# Mutating a minibinder against a Deinococcus redoxin domain-containing protein

The target was a redoxin domain-containing protein from Deinococcus.

Target sequence: MHAWLEVGQVAPDFVLPALGGGDVRLSALRERRMWLSFNRQSTCAICNPRHAAVIATQSYLAPLGIQTVIIWGSPVADLALGIRRQRPQYPVLADPDDHTYARYGLTHSLRGTRDPRNLSTIMQGFAMMGAAALKSDGDLLRMPAELLIGPDGVIERAHYAAFGTNFLPLEDVIAWSQGGDLP

Starting binder sequence: MERELTDEERERQYRRSKKAMKQILAFLKRQRKNGVPIDPKLADYLRSIFAELDEEGLAALDEILRR

Predicted complex (target, then binder):
């Protein structure tokens, strides 16, 4: 079983297929600060409202040179059906076999995913997605995580969710972006 | 790690969760009326959450899913 990664560790490298074609290697994106987010499945009612919020931050974060990278547990074909319509301007990667999730210490949690605190976001996702939210494309027990990574590839913040909708607060990402943007 | 919630914080979260549960039930009832199938894994997942929250809500969910 892989442990959670910690601040000060080098983020493990990987190569994953990308929405739109081709593969992306994490180490090829170094030299920029990175917001790396491990989501759940692309039809997930929890993750879609979050992804819309992440897209909304890009007009602020991208000009600061911050590279957002989002990983989904769905096959690439399924990302094209739902996530492409949101038109993300950053790499959106697929890890349907869980190999990279496991290397980052991400686990499954019955308690975390069954927490009633998730219901508000589930309802938001149902409202956003309509009937599409009722077709699950995968693993409902997967827990999300988010990492803030410096330009040297070293982890500066690691946030492993305690319950399915316990995302890294956007205000924390914004604060982090402001603390290092002037070198 | 997650800190312990106060009693007041727990009560607020409970009320928000119950409100969301009622909205989900109304949404699912409309989808079933329109003939939209609900993935069995999603149904089981929702049952597991409702079971931790409210017996009446769980019973309402089971009734919707039977139809």
């Amino acid at each position: 079983m892989h442990a959670w990664l910690e601040v000060g560790q080098v983020a493990p490298d990987f190569v994953l297929p990308a929405l739109g074609g081709g593969d992306v290697r994490l180490s090829a994106l170094r030299e920029r600060r990175m917001w790396l987010s491990f989501n759940r499945q692309s039809t997930c009612a929890i993750c879609n409202p979050r992804h819309a919020a992440v897209i909304a931050t890009q007009s602020y974060l991208a000009p600061l040179g911050i590279q957002t990278v989002i990983i989904w547990g769905s096959p690439v074909a399924d990302l094209a059906l739902g996530i492409r319509r949101q038109r993300p301007q950053y790499p959106v990667l697929a890890d349907p076999d869980d190999h990279t999730y496991a290397r980052y210490g991400l686990t499954h949690s019955l308690r975390g995913t069954r927490d009633p605190r998730n219901l508000s976001t589930i309802m938001q996702g149902f409202a956003m997605m309509g009937a599409a939210a009722l077709k699950s494309d995968g693993d409902l027990l997967r827990m999300p995580a988010e990492l803030l990574i410096g330009p040297d590839g070293v982890i500066e913040r690691a946030h492993y969710a305690a319950f399915g909708t316990n995302f890294l607060p956007l205000e924390d990402v914004i604060a982090w972006s402001q603390g290092g943007d002037l070198p | 790690m997650e800190r312990e919630l106060t009693d007041e914080e727990r009560e607020r979260q409970y009320r928000r969760s119950k409100k969301a549960m009622k909205q989900i039930l109304a949404f699912l009832k409309r989808q079933r009326k329109n003939g939209v199938p609900i993935d069995p894994k999603l149904a089981d997942y929702l049952r597991s959450i409702f079971a931790e929250l409210d017996e009446e809500g769980l019973a309402a969910l089971d009734e919707i899913l039977r139809r």

All structures, and all effects of mutations on binding, were computed rather than measured.

1. The first round tested Ala20→Leu + Ile24→Tyr in the binder's first helix. Ala20 had rested against target Leu119 and Ser120, and Ile24 against target Leu119, Ile122, Met123 and Phe126. Relative to the starting design, predicted affinity was greatly lowered. The variant could not be placed reliably on the target. Both side chains had grown, so crowding was a likely cause, although either could have been responsible. The starting design remained the running best.

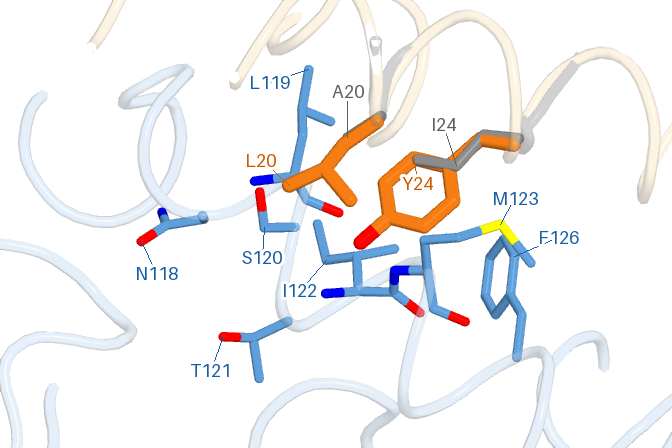
Ala20→Leu + Ile24→Tyr overlaid on the earlier pose, with old side chains gray, new ones orange, and target residues, including Leu119, Ser120, Ile122, Met123 and Phe126, blue. In every panel, a dashed line is a polar contact in that particular model; a bond that most other predictions lack is treated as absent in the text.

2. Next came Glu2→Tyr + Phe27→Met. Glu2 had formed a salt bridge with target Arg117 and touched target Ala162, while Phe27 had lain across target Met123, Phe126, Gly130 and Leu134. As a result of the pair, computed affinity decreased sharply, and both were discarded. Tyr2 found no lasting partner, and Met27 reached only Phe126. Binder Val36 also lost target Ala131, although binder Glu52 gained target Arg114. Losing the charge pair, the broad aromatic surface or both probably accounted for the decline.

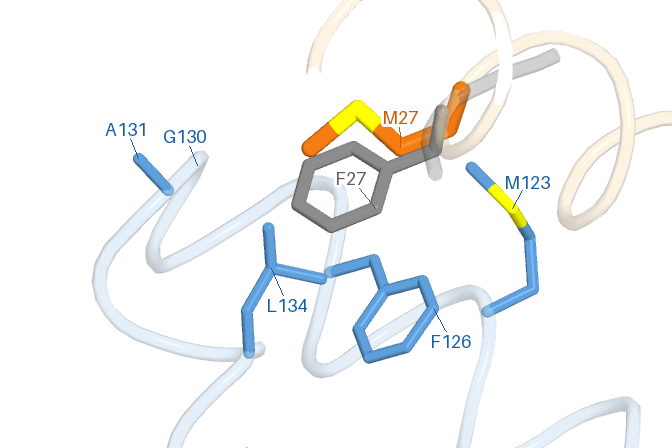
Phe27→Met beside target Met123, Phe126, Gly130, Ala131 and Leu134.

3. Met21→Tyr changed a first-helix residue that had only grazed target Leu119. Predicted binding with this mutation worsened, so methionine stayed. Tyr21 made the same marginal contact, but binder Ser17 no longer packed against target Pro116. The rigid ring may have shifted the helix, though the contacts gave no clear explanation.

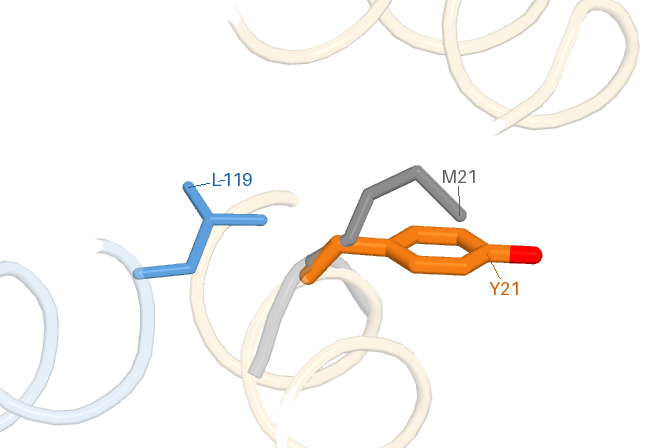
Met21→Tyr near target Leu119.

4. Ile49→Thr altered a residue in the second helix that had packed against target Arg114, Pro116 and Leu119. Relative to the running best, modelled affinity was raised, and this variant took its place. Thr49 kept Arg114 and Leu119 but released Pro116, while binder Glu52 came against Arg114. A smaller, more polar side chain may have better suited this boundary between hydrophobic and charged surface.

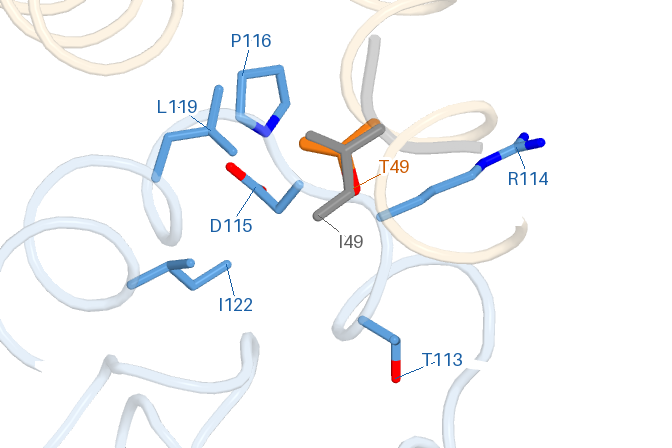
Ile49→Thr with nearby target residues, including Arg114, Pro116 and Leu119.

5. Tyr45→Leu + Thr49→Ile joined a new mutation to a reversal. Tyr45 had hydrogen-bonded to the backbone of target Thr113 and packed against target Thr113, Ile122 and Leu140; Thr49 had touched target Arg114 and Leu119. After these changes, predicted affinity held, and the running best was retained. Leu45 touched only Thr113, and Ile49 recovered target Pro116. Because the reversal alone should have cost something, leucine appeared to compensate, suggesting that the tyrosine's hydrogen bond was dispensable.

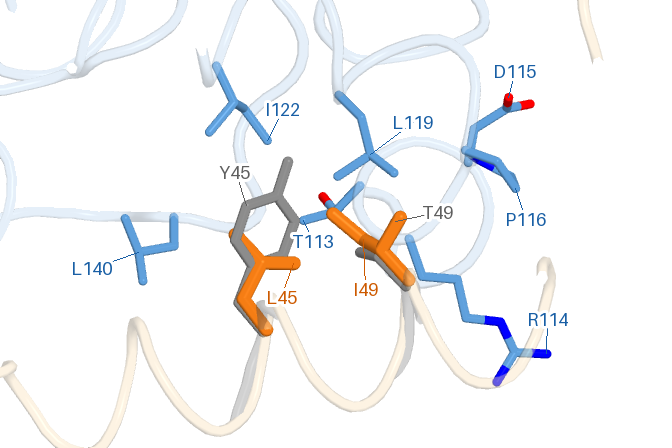
Tyr45→Leu + Thr49→Ile among target Thr113, Arg114, Pro116, Leu119, Ile122 and Leu140.

6. Asp39→Gly removed a side chain from the loop between the helices. Asp39 had touched target Lys135 and Ser136 and shared a main-chain hydrogen bond with target Leu134. Computed binding with glycine was about the same, and aspartate stayed. The packing contacts disappeared, but the hydrogen bond, which needs no side chain, survived. The backbone probably supplied most of this position's contribution.

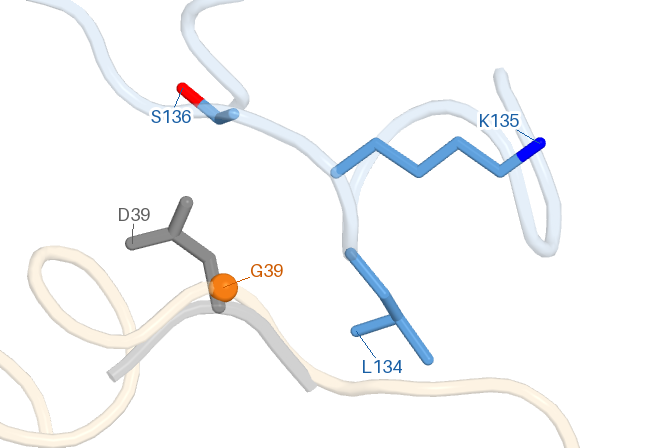
Asp39→Gly opposite target Leu134, Lys135 and Ser136.

7. Asp7→Pro + Ser17→Ala changed two sites in the first helix. Asp7 had no persistent target partner, whereas Ser17 had packed against target Pro116 and hydrogen-bonded to its backbone. Relative to the running best, predicted affinity was neither raised nor lowered, and neither mutation was kept. Pro7 stayed clear of the target, and Ala17 preserved the packing without the hydrogen bond. Proline was probably tolerated because it lay near the start of the helix, where it disrupts little.

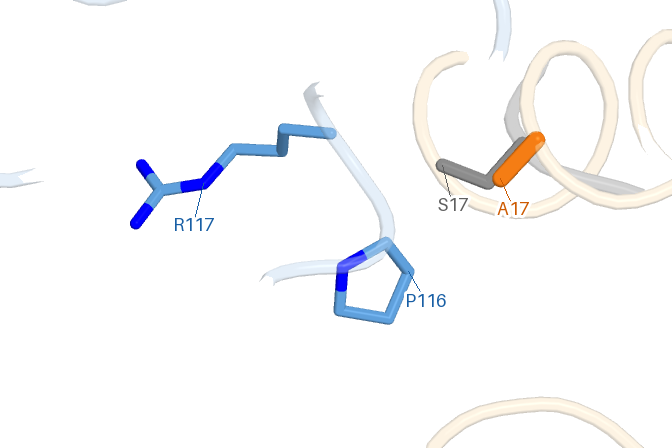
Ser17→Ala beside target Pro116 and Arg117.

8. Ser17→Ala + Asp44→Ala removed the same hydrogen bond to target Pro116, along with a second-helix charge that had made no regular target contact. Following these mutations, modelled affinity held, leaving the running best unchanged. Ala17 again rested on Pro116, and Ala44 remained outside the interface. Alanine favors helices and seemed an adequate substitute at both sites.

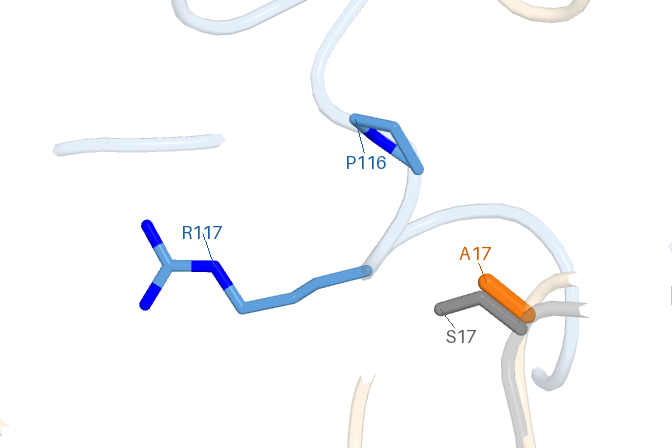
Ser17→Ala with target Pro116 and Arg117 alongside.

9. This round combined Ile24→Leu + Tyr45→Phe. Ile24 had sat among target Leu119, Ile122, Met123 and Phe126, and Tyr45 against target Thr113, Ile122 and Leu140. Predicted binding with the pair worsened, and it was dropped. Leu24 kept the same partners, while Phe45 lost Leu140 and the hydrogen bond to Thr113. Binder Ile38 replaced binder Leu28 against target Leu134, and binder Arg16 reached target Ser120. Since round 5 had tolerated losing that hydrogen bond, altered branching at position 24 was a plausible cause, but it was not tested alone.

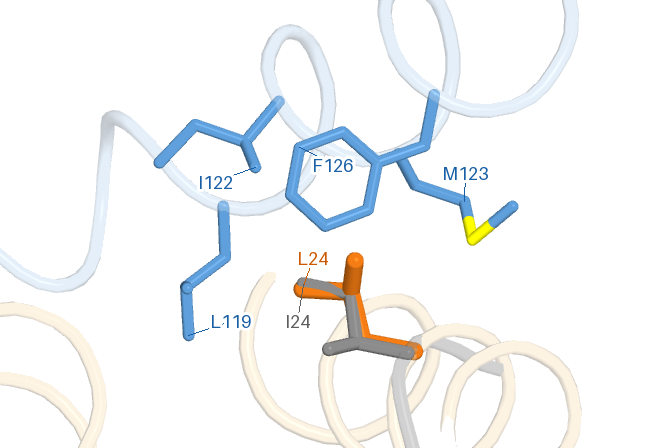
Ile24→Leu among target Leu119, Ile122, Met123 and Phe126.

10. Gln23→Ile + Phe27→Tyr changed two residues that had touched target Met123; Phe27 had also met target Phe126, Gly130 and Leu134. Relative to the running best, computed affinity was lowered, so neither was adopted. Ile23 retained Met123, whereas Tyr27 lost it and added hydrogen bonds to the backbone of target Gly130 and Ala131. Binder Ala20 gained Met123, and binder Val36 lost Ala131. Accommodating the hydroxyl may have cost more in packing than its bonds repaid, though Ile23 could also have contributed.

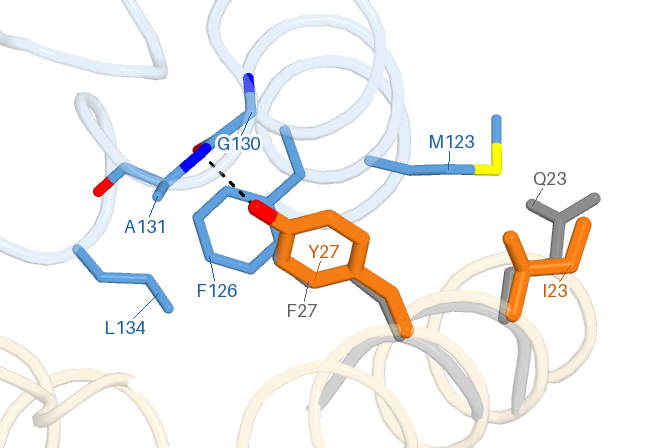
Gln23→Ile + Phe27→Tyr facing target Met123, Phe126, Gly130, Ala131 and Leu134.

11. Arg16→Glu reversed the charge of a first-helix residue with no sustained target contact. After this mutation, predicted affinity held, and arginine was retained. Glu16 did not engage the target either, which probably explained why the charge mattered so little.

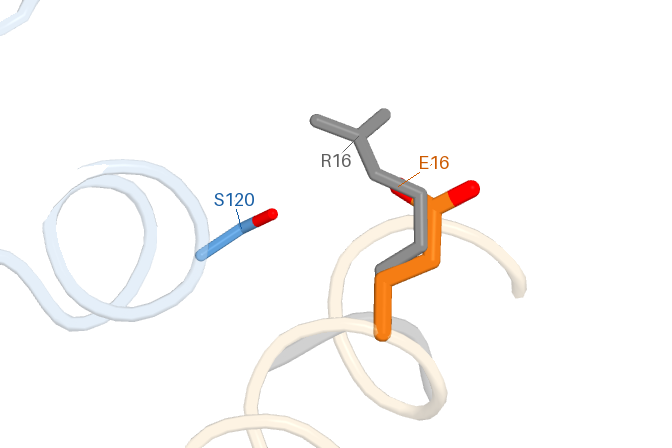
Arg16→Glu near target Ser120.

12. Leu42→Ile + Tyr45→Met changed neighboring turns of the second helix. Leu42 had touched target Phe126 and Leu134, and Tyr45 had engaged target Thr113, Ile122 and Leu140. Modelled binding with the pair improved, making this the running best. Ile42 lay along target Leu134, Lys135 and Ser136, while Met45 touched only Ile122. Binder Ile38 settled against Leu134, and binder Leu46 against Phe126. Exchanging a rigid ring for a flexible chain may have eased this repacking, consistent with round 5, but the two mutations' contributions could not be separated.

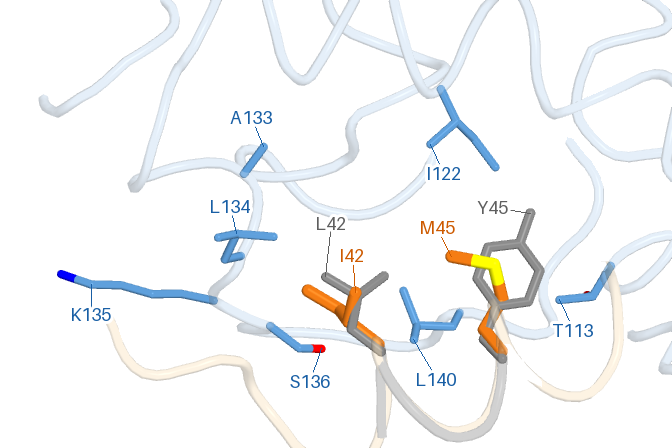
Leu42→Ile + Tyr45→Met with target Thr113, Ile122, Leu134, Lys135, Ser136 and Leu140.

13. Met1→Asn replaced the binder's first residue, which had no stable target contact in the running best. Predicted affinity was neither raised nor lowered, and methionine stayed. Asn1 merely brushed target Ala158, His159 and Tyr160, probably too lightly for a mobile chain end to contribute.

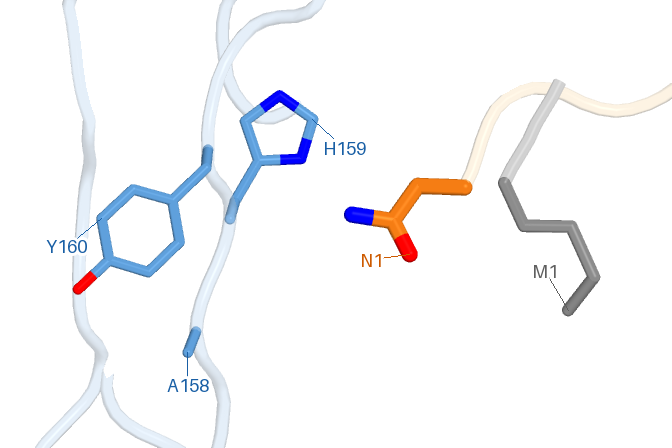
Met1→Asn near target Ala158, His159 and Tyr160.

14. Phe27→Pro replaced the ring that had covered target Met123, Phe126, Gly130 and Leu134. As a result, computed affinity decreased steeply, and the mutation was rejected. No dependable bound arrangement emerged. Proline lacks both the aromatic surface and the amide hydrogen needed within a helix, so it probably damaged the contact and its support together.

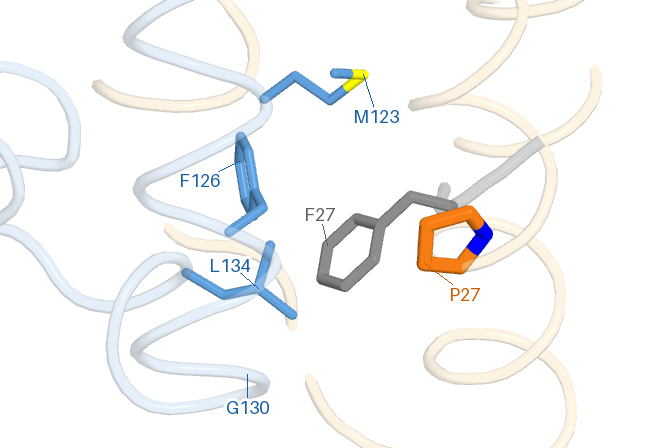
Phe27→Pro with target Met123, Phe126, Gly130 and Leu134.

15. Ser17→Ala, now alone, removed the hydroxyl that had bonded to the backbone of target Pro116. Predicted binding with alanine held, and serine was kept. Ala17 still packed against Pro116, supporting the inference from rounds 7 and 8 that this hydrogen bond added little.

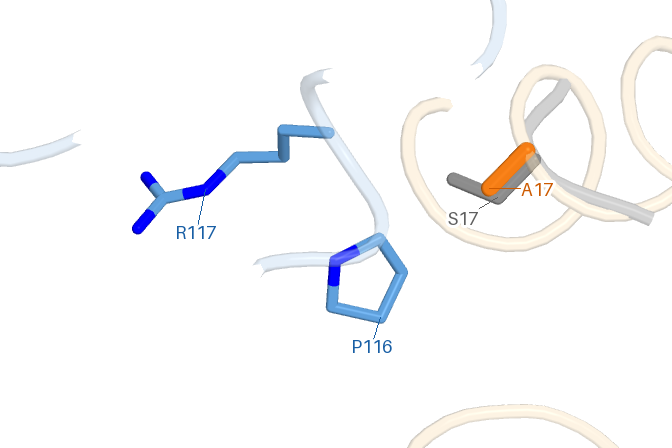
Ser17→Ala next to target Pro116 and Arg117.

The best design overall came from round 12 and carried Leu42→Ile + Tyr45→Met + Ile49→Thr. It was predicted to bind far better than the starting design, and its interface was modelled with confidence.

Final binder sequence: MERELTDEERERQYRRSKKAMKQILAFLKRQRKNGVPIDPKIADMLRSTFAELDEEGLAALDEILRR

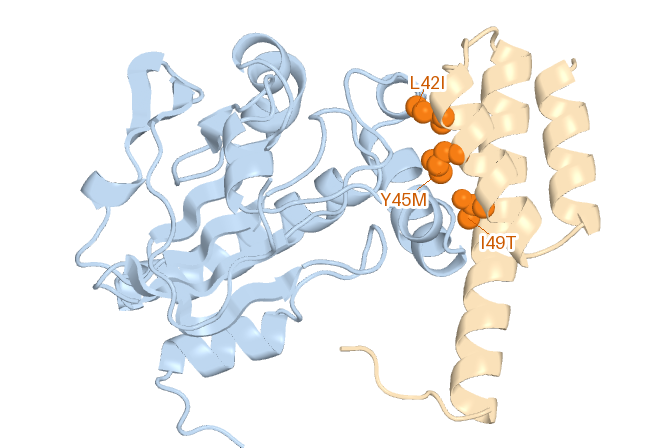
The final complex, with the target pale blue, the binder pale orange, and side chains that differ from the start as orange spheres.

The predictions favored a binder that covered the target's hydrophobic surface at Leu119, Ile122, Met123, Phe126 and Leu134. On the binder's first helix, that meant a small Ala20, a branched Ile24 and an aromatic Phe27, although the evidence for the first two came only from paired mutations. On the second helix, it meant aliphatic Ile42 and Met45 together, beside Leu46, and a small, polar Thr49 near target Arg114, which formed a salt bridge with binder Glu52 in the final model. Binder position 17 accepted serine or alanine, and position 39 appeared to act mainly through its backbone.

The predictions disfavored enlarging binder positions 20 and 24 together, combining Leu24 with Phe45, placing tyrosine at 21, and every variant that replaced Phe27. Across these rounds, well-fitted hydrophobic packing appeared to matter more than additional side-chain hydrogen bonds.